# Interface mutations in a nanobody designed against a ribonuclease P protein

The starting design was a 113-residue nanobody modelled against the ribonuclease P protein component of an unclassified Nitrospirota bacterium. All structures here were computed, and every effect on binding was a prediction drawn from them, not a measurement.

Target sequence: MARLSEDRSFFLKKSGDIERVKKTGRRLPTPLFNLMSCRSDMPHARVGVIVGKRLGGAVVRNRAKRLFRELARRVRGRLVPGRDLLIFPRHGALEAAPLVLQEAWLAALRQQALMRSSEEA

Starting nanobody: DVQLQASGGGSVQAGGSLRLSCVASQNISNGWLAGWYRQVPGSQRERVALIYLTVTAYAGSVEGRFTISRDNAKNSIYLQMNNLKPEDSAVYYCRAIFSDSYWGQGTQVTVSS

Structure prediction before any mutation:
Amino acid sequence: MARLSEDRSFFLKKSGDIERVKKTGRRLPTPLFNLMSCRSDMPHARVGVIVGKRLGGAVVRNRAKRLFRELARRVRGRLVPGRDLLIFPRHGALEAAPLVLQEAWLAALRQQALMRSSEEA
Amino acid sequence: DVQLQASGGGSVQAGGSLRLSCVASQNISNGWLAGWYRQVPGSQRERVALIYLTVTAYAGSVEGRFTISRDNAKNSIYLQMNNLKPEDSAVYYCRAIFSDSYWGQGTQVTVSS
Repeated sequence: MARLSEDRSFFLKKSGDIERVKKTGRRLPTPLFNLMSCRSDMPHARVGVIVGKRLGGAVVRNRAKRLFRELARRVRGRLVPGRDLLIFPRHGALEAAPLVLQEAWLAALRQQALMRSSEEA
Repeated sequence: DVQLQASGGGSVQAGGSLRLSCVASQNISNGWLAGWYRQVPGSQRERVALIYLTVTAYAGSVEGRFTISRDNAKNSIYLQMNNLKPEDSAVYYCRAIFSDSYWGQGTQVTVSS
């Protein structure tokens, strides 16, 4: 119950919010995904995972979505509030070792100043 | 378009060492994912080692014996292979990934008992 409620407030679903981030967000490309982010009025960060048909068939897209939603959950409490993020997985994310994917994710978050310092957590 | 040239393979006795090199035709240091893979005839190509930024990852069968490294000034990726075993015999391929994925030609490693 609490986990599902936390997921609902954490994951971006509304097309208006998604479109705003796509249009105004700061973009960071990586070999495993593209990241976009912008400010929001929400008291916490929100994350959307956007998987297009170019990534592959339904099985591939569902696997990518699940992978990145889990990565996002792991850092939920460490994200700077008032930020909306979009993640656009690339095929390389499905071939990468888990530790490499995790480092790419954390490094991108740090590069965009989206992570609280460990002393603040 | 990026071309990768792998070298450093050869024949060695079990317990020996080899160092593989992979030189890229352009700068691959700015956030590229790089790695080494190997393949024996009749099998799929398997991941041996990856390097991205400051993180490395290894196949369990080579951990503690192989070390991947990168020299950004030379656009090069290396694989130091120590304490080689006959089961390490394979064709080794380097790979570099950003928007697209690029493969080197391969270099044969043969380990005799």

Numbering runs sequentially along each chain, without an antibody scheme. The nanobody's L33 (CDR1) and F98 (CDR3) rested on the target's loop residue P31. In CDR2, L50 lay against target A96 and V100, Y52 against P31, V100 and A104, and V55 against the helical L99, V100 and E103. Framework R47 touched target A97 and hydrogen-bonded to the backbone of target E95, which also formed a salt bridge with CDR3's R95.

Mutations always refer to the nanobody. Each mutant was made from and compared with the baseline, the best design up to that point.

## Y52W/V55L

Y52W/V55L appeared to disfavor predicted binding strongly. Both CDR2 side chains had sat against the target helix around V100, and enlarging them left no reliable pose. Crowding was a possible cause.

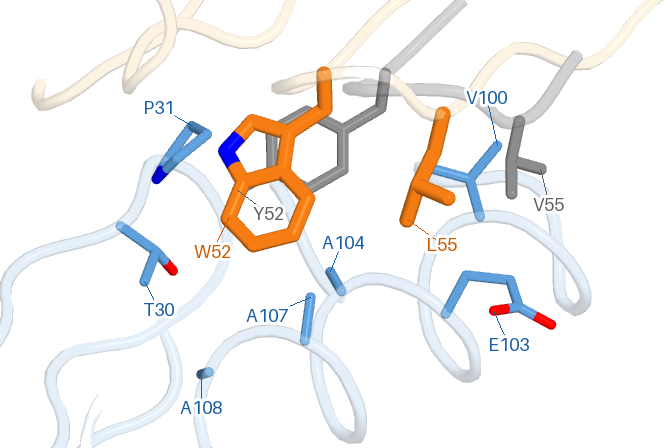
Y52W/V55L near target P31, V100, E103 and A104, with old side chains gray, new ones orange and target residues blue. In every panel, a dashed line is a polar contact in that particular model; the discussion ignores those that don't recur across predictions.

## Y52K/A57N

The Y52K/A57N mutant was predicted to bind on par with the baseline, and was not kept. The nanobody docked differently. K52 traded the tyrosine's contacts for target L99 and a hydrogen bond to Q102, but approached the like-charged R74. In CDR2, A57 had only grazed target A97 and V100, whereas N57 leaned on L99.

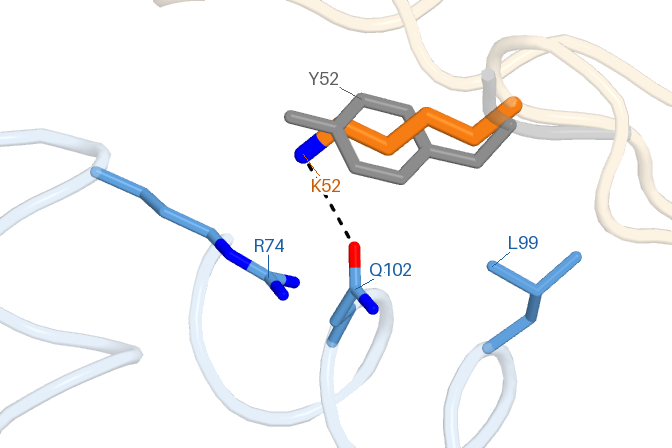
Y52K with target R74, L99 and Q102, the old binder overlaid on the new pose.

## L33F/F98L

For this binder, L33F/F98L severely hindered predicted binding. It swapped aliphatic and aromatic side chains at two positions touching target P31, and no dependable pose emerged. Keeping both hydrophobic was apparently not enough.

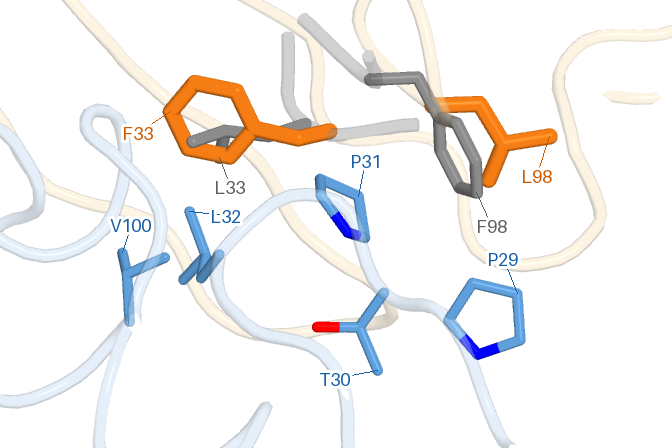
L33F/F98L around target P29, T30, P31 and L32.

## G31Y/L33F

All told, G31Y/L33F was expected to bind far more weakly. CDR1's G31 had only brushed target P31, where L33 also rested. With rings at both positions the nanobody could not be placed reliably, so no new contacts could explain the loss.

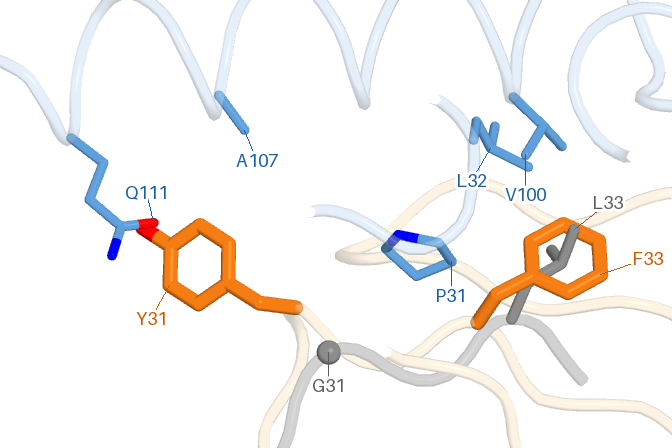
G31Y/L33F near target P31, L32, V100 and A107.

## G31A/Y52G

G31A/Y52G was predicted to impair binding badly and gave no trustworthy pose. Losing the ring that bridged target P31 and the helix seemed a plausible cause, although the added methyl at position 31 could also have mattered.

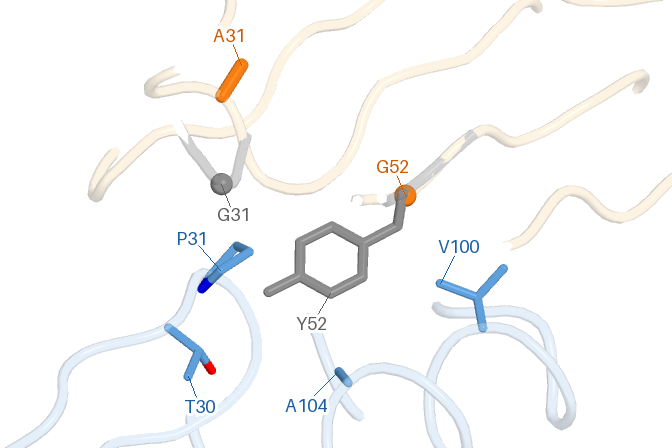
G31A/Y52G overlaid on the earlier pose, with target T30, P31, V100 and A104.

## L50D/S99E

L50D/S99E had much higher predicted affinity and became the baseline. CDR3's S99 had scarcely reached target R90, whereas E99 lay against R90 and P29 and formed a salt bridge with R27. An acid plausibly suited this arginine-bearing patch. D50 gave up the leucine's packing and only skimmed target V100. Nanobody L33 gained target V100 and Y52 gained E103, while R95 lost its salt bridge. Neither mutation was tested alone.

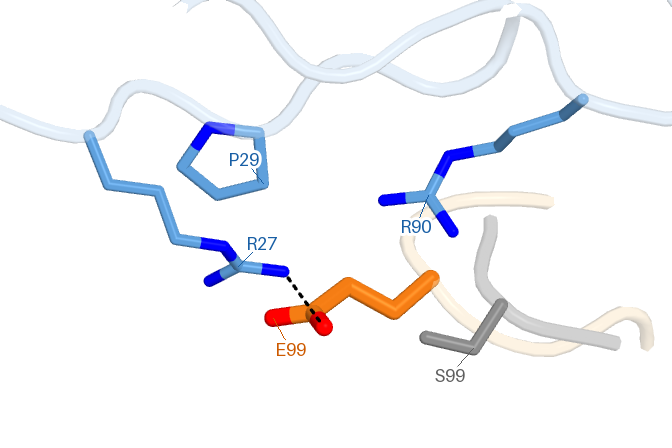
S99E with target R27, P29 and R90.

## L53R/I97L

Taken together, L53R/I97L appeared to favor predicted binding, and both were carried forward. CDR2's L53 had simply touched target E103. R53 kept that contact, added a salt bridge to it and reached A107, a sensible fit for a long, positive side chain. CDR3's L97 sat on target P31 as isoleucine had, and nanobody F98 picked up T30.

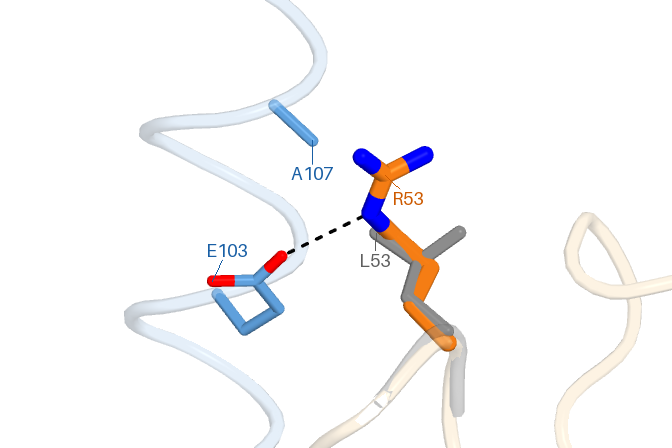
L53R with target E103 and A107.

## L33T/R53Y

The L33T/R53Y mutant was expected to bind far more weakly than the baseline. No reliable pose remained. Threonine offered less hydrophobic surface to target P31 and V100, and tyrosine could not form the salt bridge to E103, so either could have contributed.

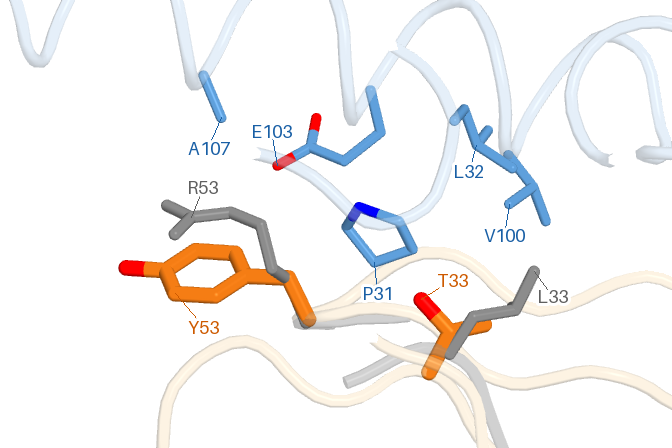
L33T/R53Y overlaid on the earlier pose, with target P31, V100, E103 and A107.

## D50Y/V55I

For this binder, D50Y/V55I hindered predicted binding. Y50 made fuller contact with target V100 than aspartate had and hydrogen-bonded to the A97 backbone, while I55 kept valine's three partners. Nanobody E99 gained contact with target P29, and L33 lost V100. These contacts did not clearly explain the decline.

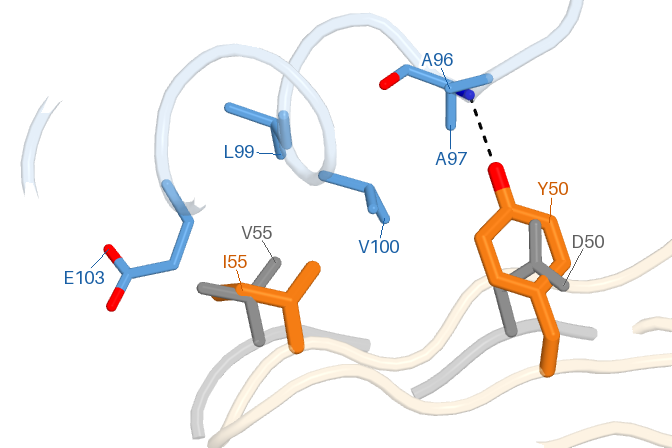
D50Y/V55I with target A96, A97, L99, V100 and E103.

## R53N/V55M

All told, R53N/V55M bound much more weakly in the prediction. The short, neutral N53 lost the salt bridge and hardly reached target E103 or A107, a likely cost, while M55 kept valine's partners. Nanobody Y52 slipped off target V100 and F98 off T30. R95 regained its salt bridge with target E95, evidently without compensating.

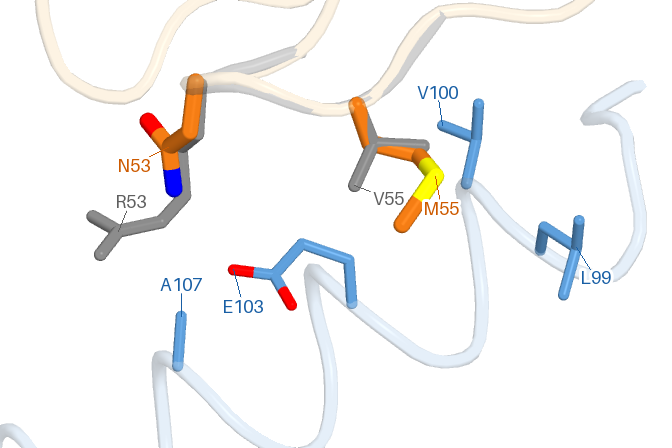
R53N/V55M with target L99, V100, E103 and A107.

## G31L/Y52H

G31L/Y52H was predicted to impair binding severely, and the complex could not be modelled with confidence. Histidine's smaller, polar ring may have covered target P31, V100, E103 and A104 poorly, or leucine may not have fitted where glycine had skirted P31.

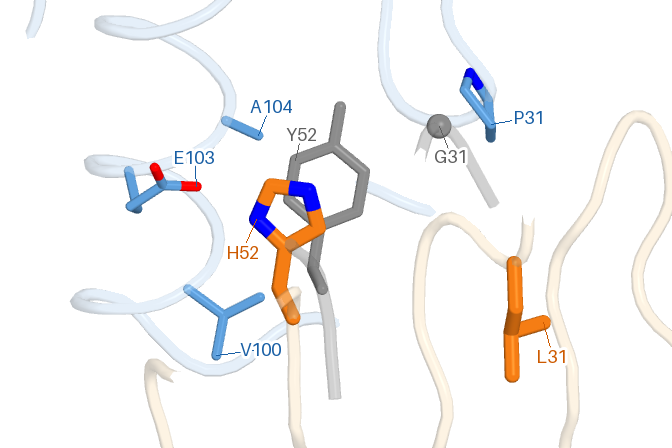
G31L/Y52H near target P31, V100, E103 and A104.

## R53Y/E99G

R53Y/E99G had lower predicted affinity than the baseline. Y53 lost target E103 and only grazed A107. Nanobody E99, which by then rested only on target R90, gave way to a glycine that made a backbone-to-backbone hydrogen bond with P31. That bond apparently did not offset the lost side-chain contacts.

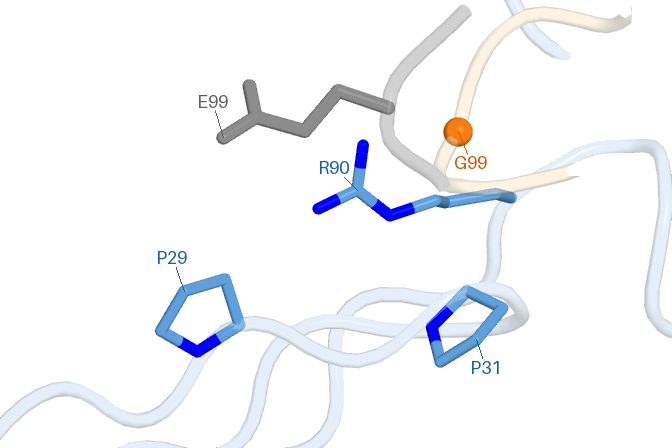
E99G with target P29, P31 and R90.

## Y52E/L97F

As a pair, Y52E/L97F appeared to disfavor predicted binding strongly, leaving no credible pose. Glutamate would have put a negative charge near target E103 and a largely nonpolar surface, while phenylalanine added bulk at P31. Their effects could not be separated.

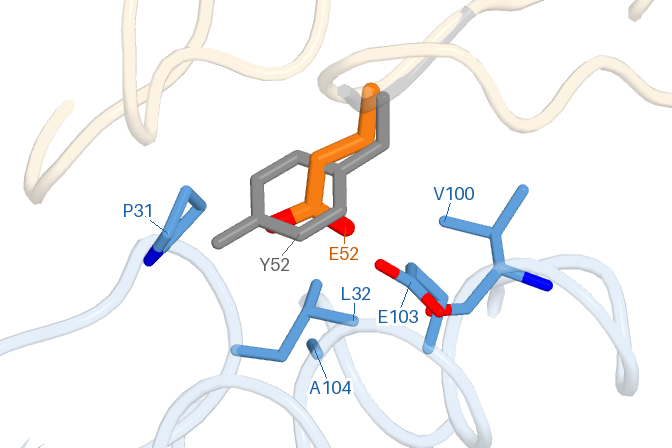
Y52E overlaid on the earlier pose, with target P31, V100, E103 and A104.

## L33W/L97E

The L33W/L97E mutant was expected to bind about as well as the baseline, and was not kept. W33 left target V100 but spread across P31, L32, G92, E95 and A96, while E97 lost most of leucine's contact with P31. Nanobody D50 gained target V100 and a hydrogen bond to the A97 backbone, and R95 recovered its salt bridge. However, Y52 lost target V100, and F98 lost P29 and T30. Gains and losses may have cancelled.

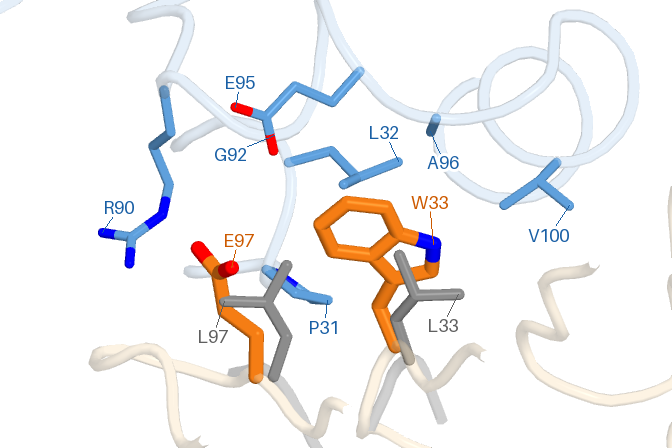
L33W/L97E with target P31, L32, R90, G92, E95 and A96.

## L33Y/A34L

For this binder, L33Y/A34L helped predicted binding, and it became the baseline. Y33 kept target P31 and V100 and added L32 and A96, plausibly because its ring spanned the loops and helix. Position 34 in CDR1 had no steady target contact before or after, though an indirect effect remained possible.

Nanobody R47 gained target A96, and D50 gained V100 and a hydrogen bond to the A97 backbone. Nanobody Y52 let go of target V100, and F98 of P29 and T30.

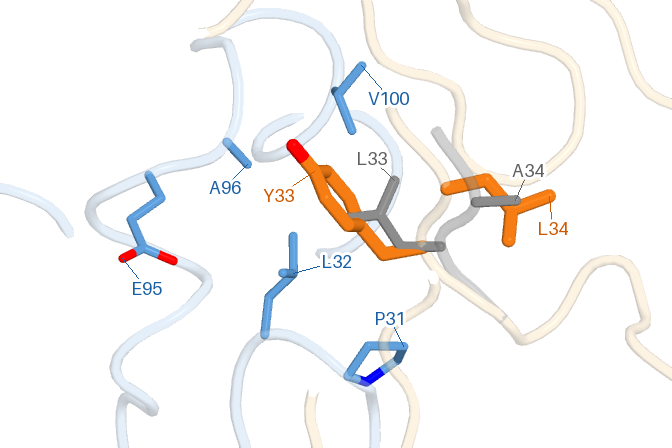
L33Y/A34L with target P31, L32, E95, A96 and V100.

## L97K/F98Y

All told, L97K/F98Y was predicted to bind more weakly. K97 stayed on target P31 and hydrogen-bonded to its backbone, but brought a positive charge close to R90, where repulsion may have outweighed the gain. Y98 rested on P31 in place of F98's backbone hydrogen bond to R90, and nanobody R47 lost target A96.

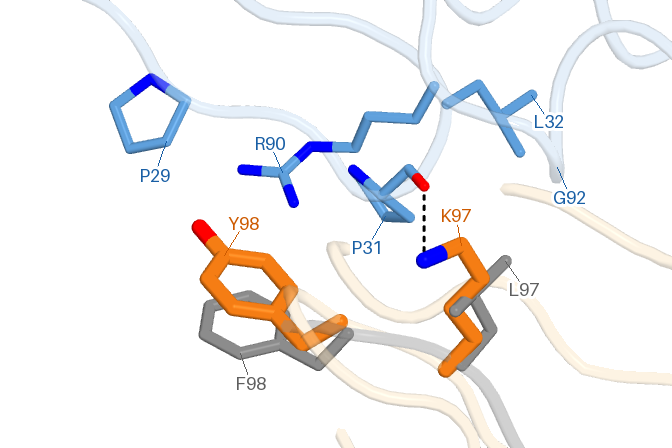
L97K/F98Y with target P29, P31, L32, R90 and G92.

## The resulting design

The best design overall was L33Y/A34L/L50D/L53R/I97L/S99E. It had a confidently modelled interface and far better predicted binding than the start.

Final nanobody: DVQLQASGGGSVQAGGSLRLSCVASQNISNGWYLGWYRQVPGSQRERVADIYRTVTAYAGSVEGRFTISRDNAKNSIYLQMNNLKPEDSAVYYCRALFEDSYWGQGTQVTVSS

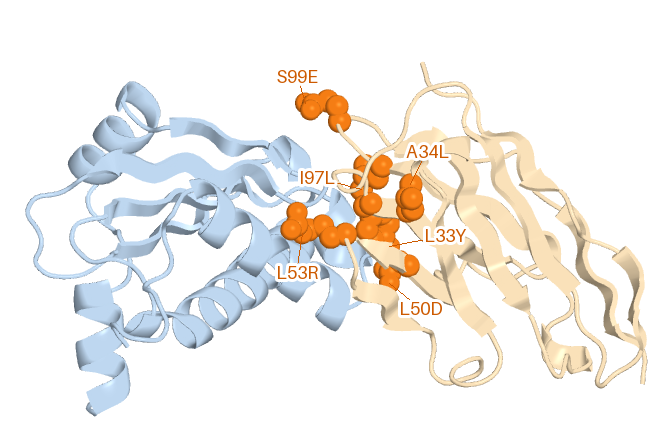
The final complex, target pale blue and nanobody pale orange, with mutated side chains as orange spheres.

## What the predictions favored

The predictions favored nonpolar cover for target P31 and the helix face around V100, supplied by nanobody Y33, Y52, V55 and L97. Around this core, R53 paired with target E103, and R95 and R47 engaged target E95. D50 hydrogen-bonded to the target A97 backbone. F98 and E99 made backbone hydrogen bonds to target R90, and E99's earlier salt bridge to R27 did not persist.

Mutants that replaced G31 or R53, enlarged V55, or put phenylalanine or threonine at position 33 all fared worse. Replacing Y52 left either no reliable pose or a different one, and a positive charge near target R90 also looked worth avoiding. Because every mutant carried two mutations, these preferences remained inferences about individual positions.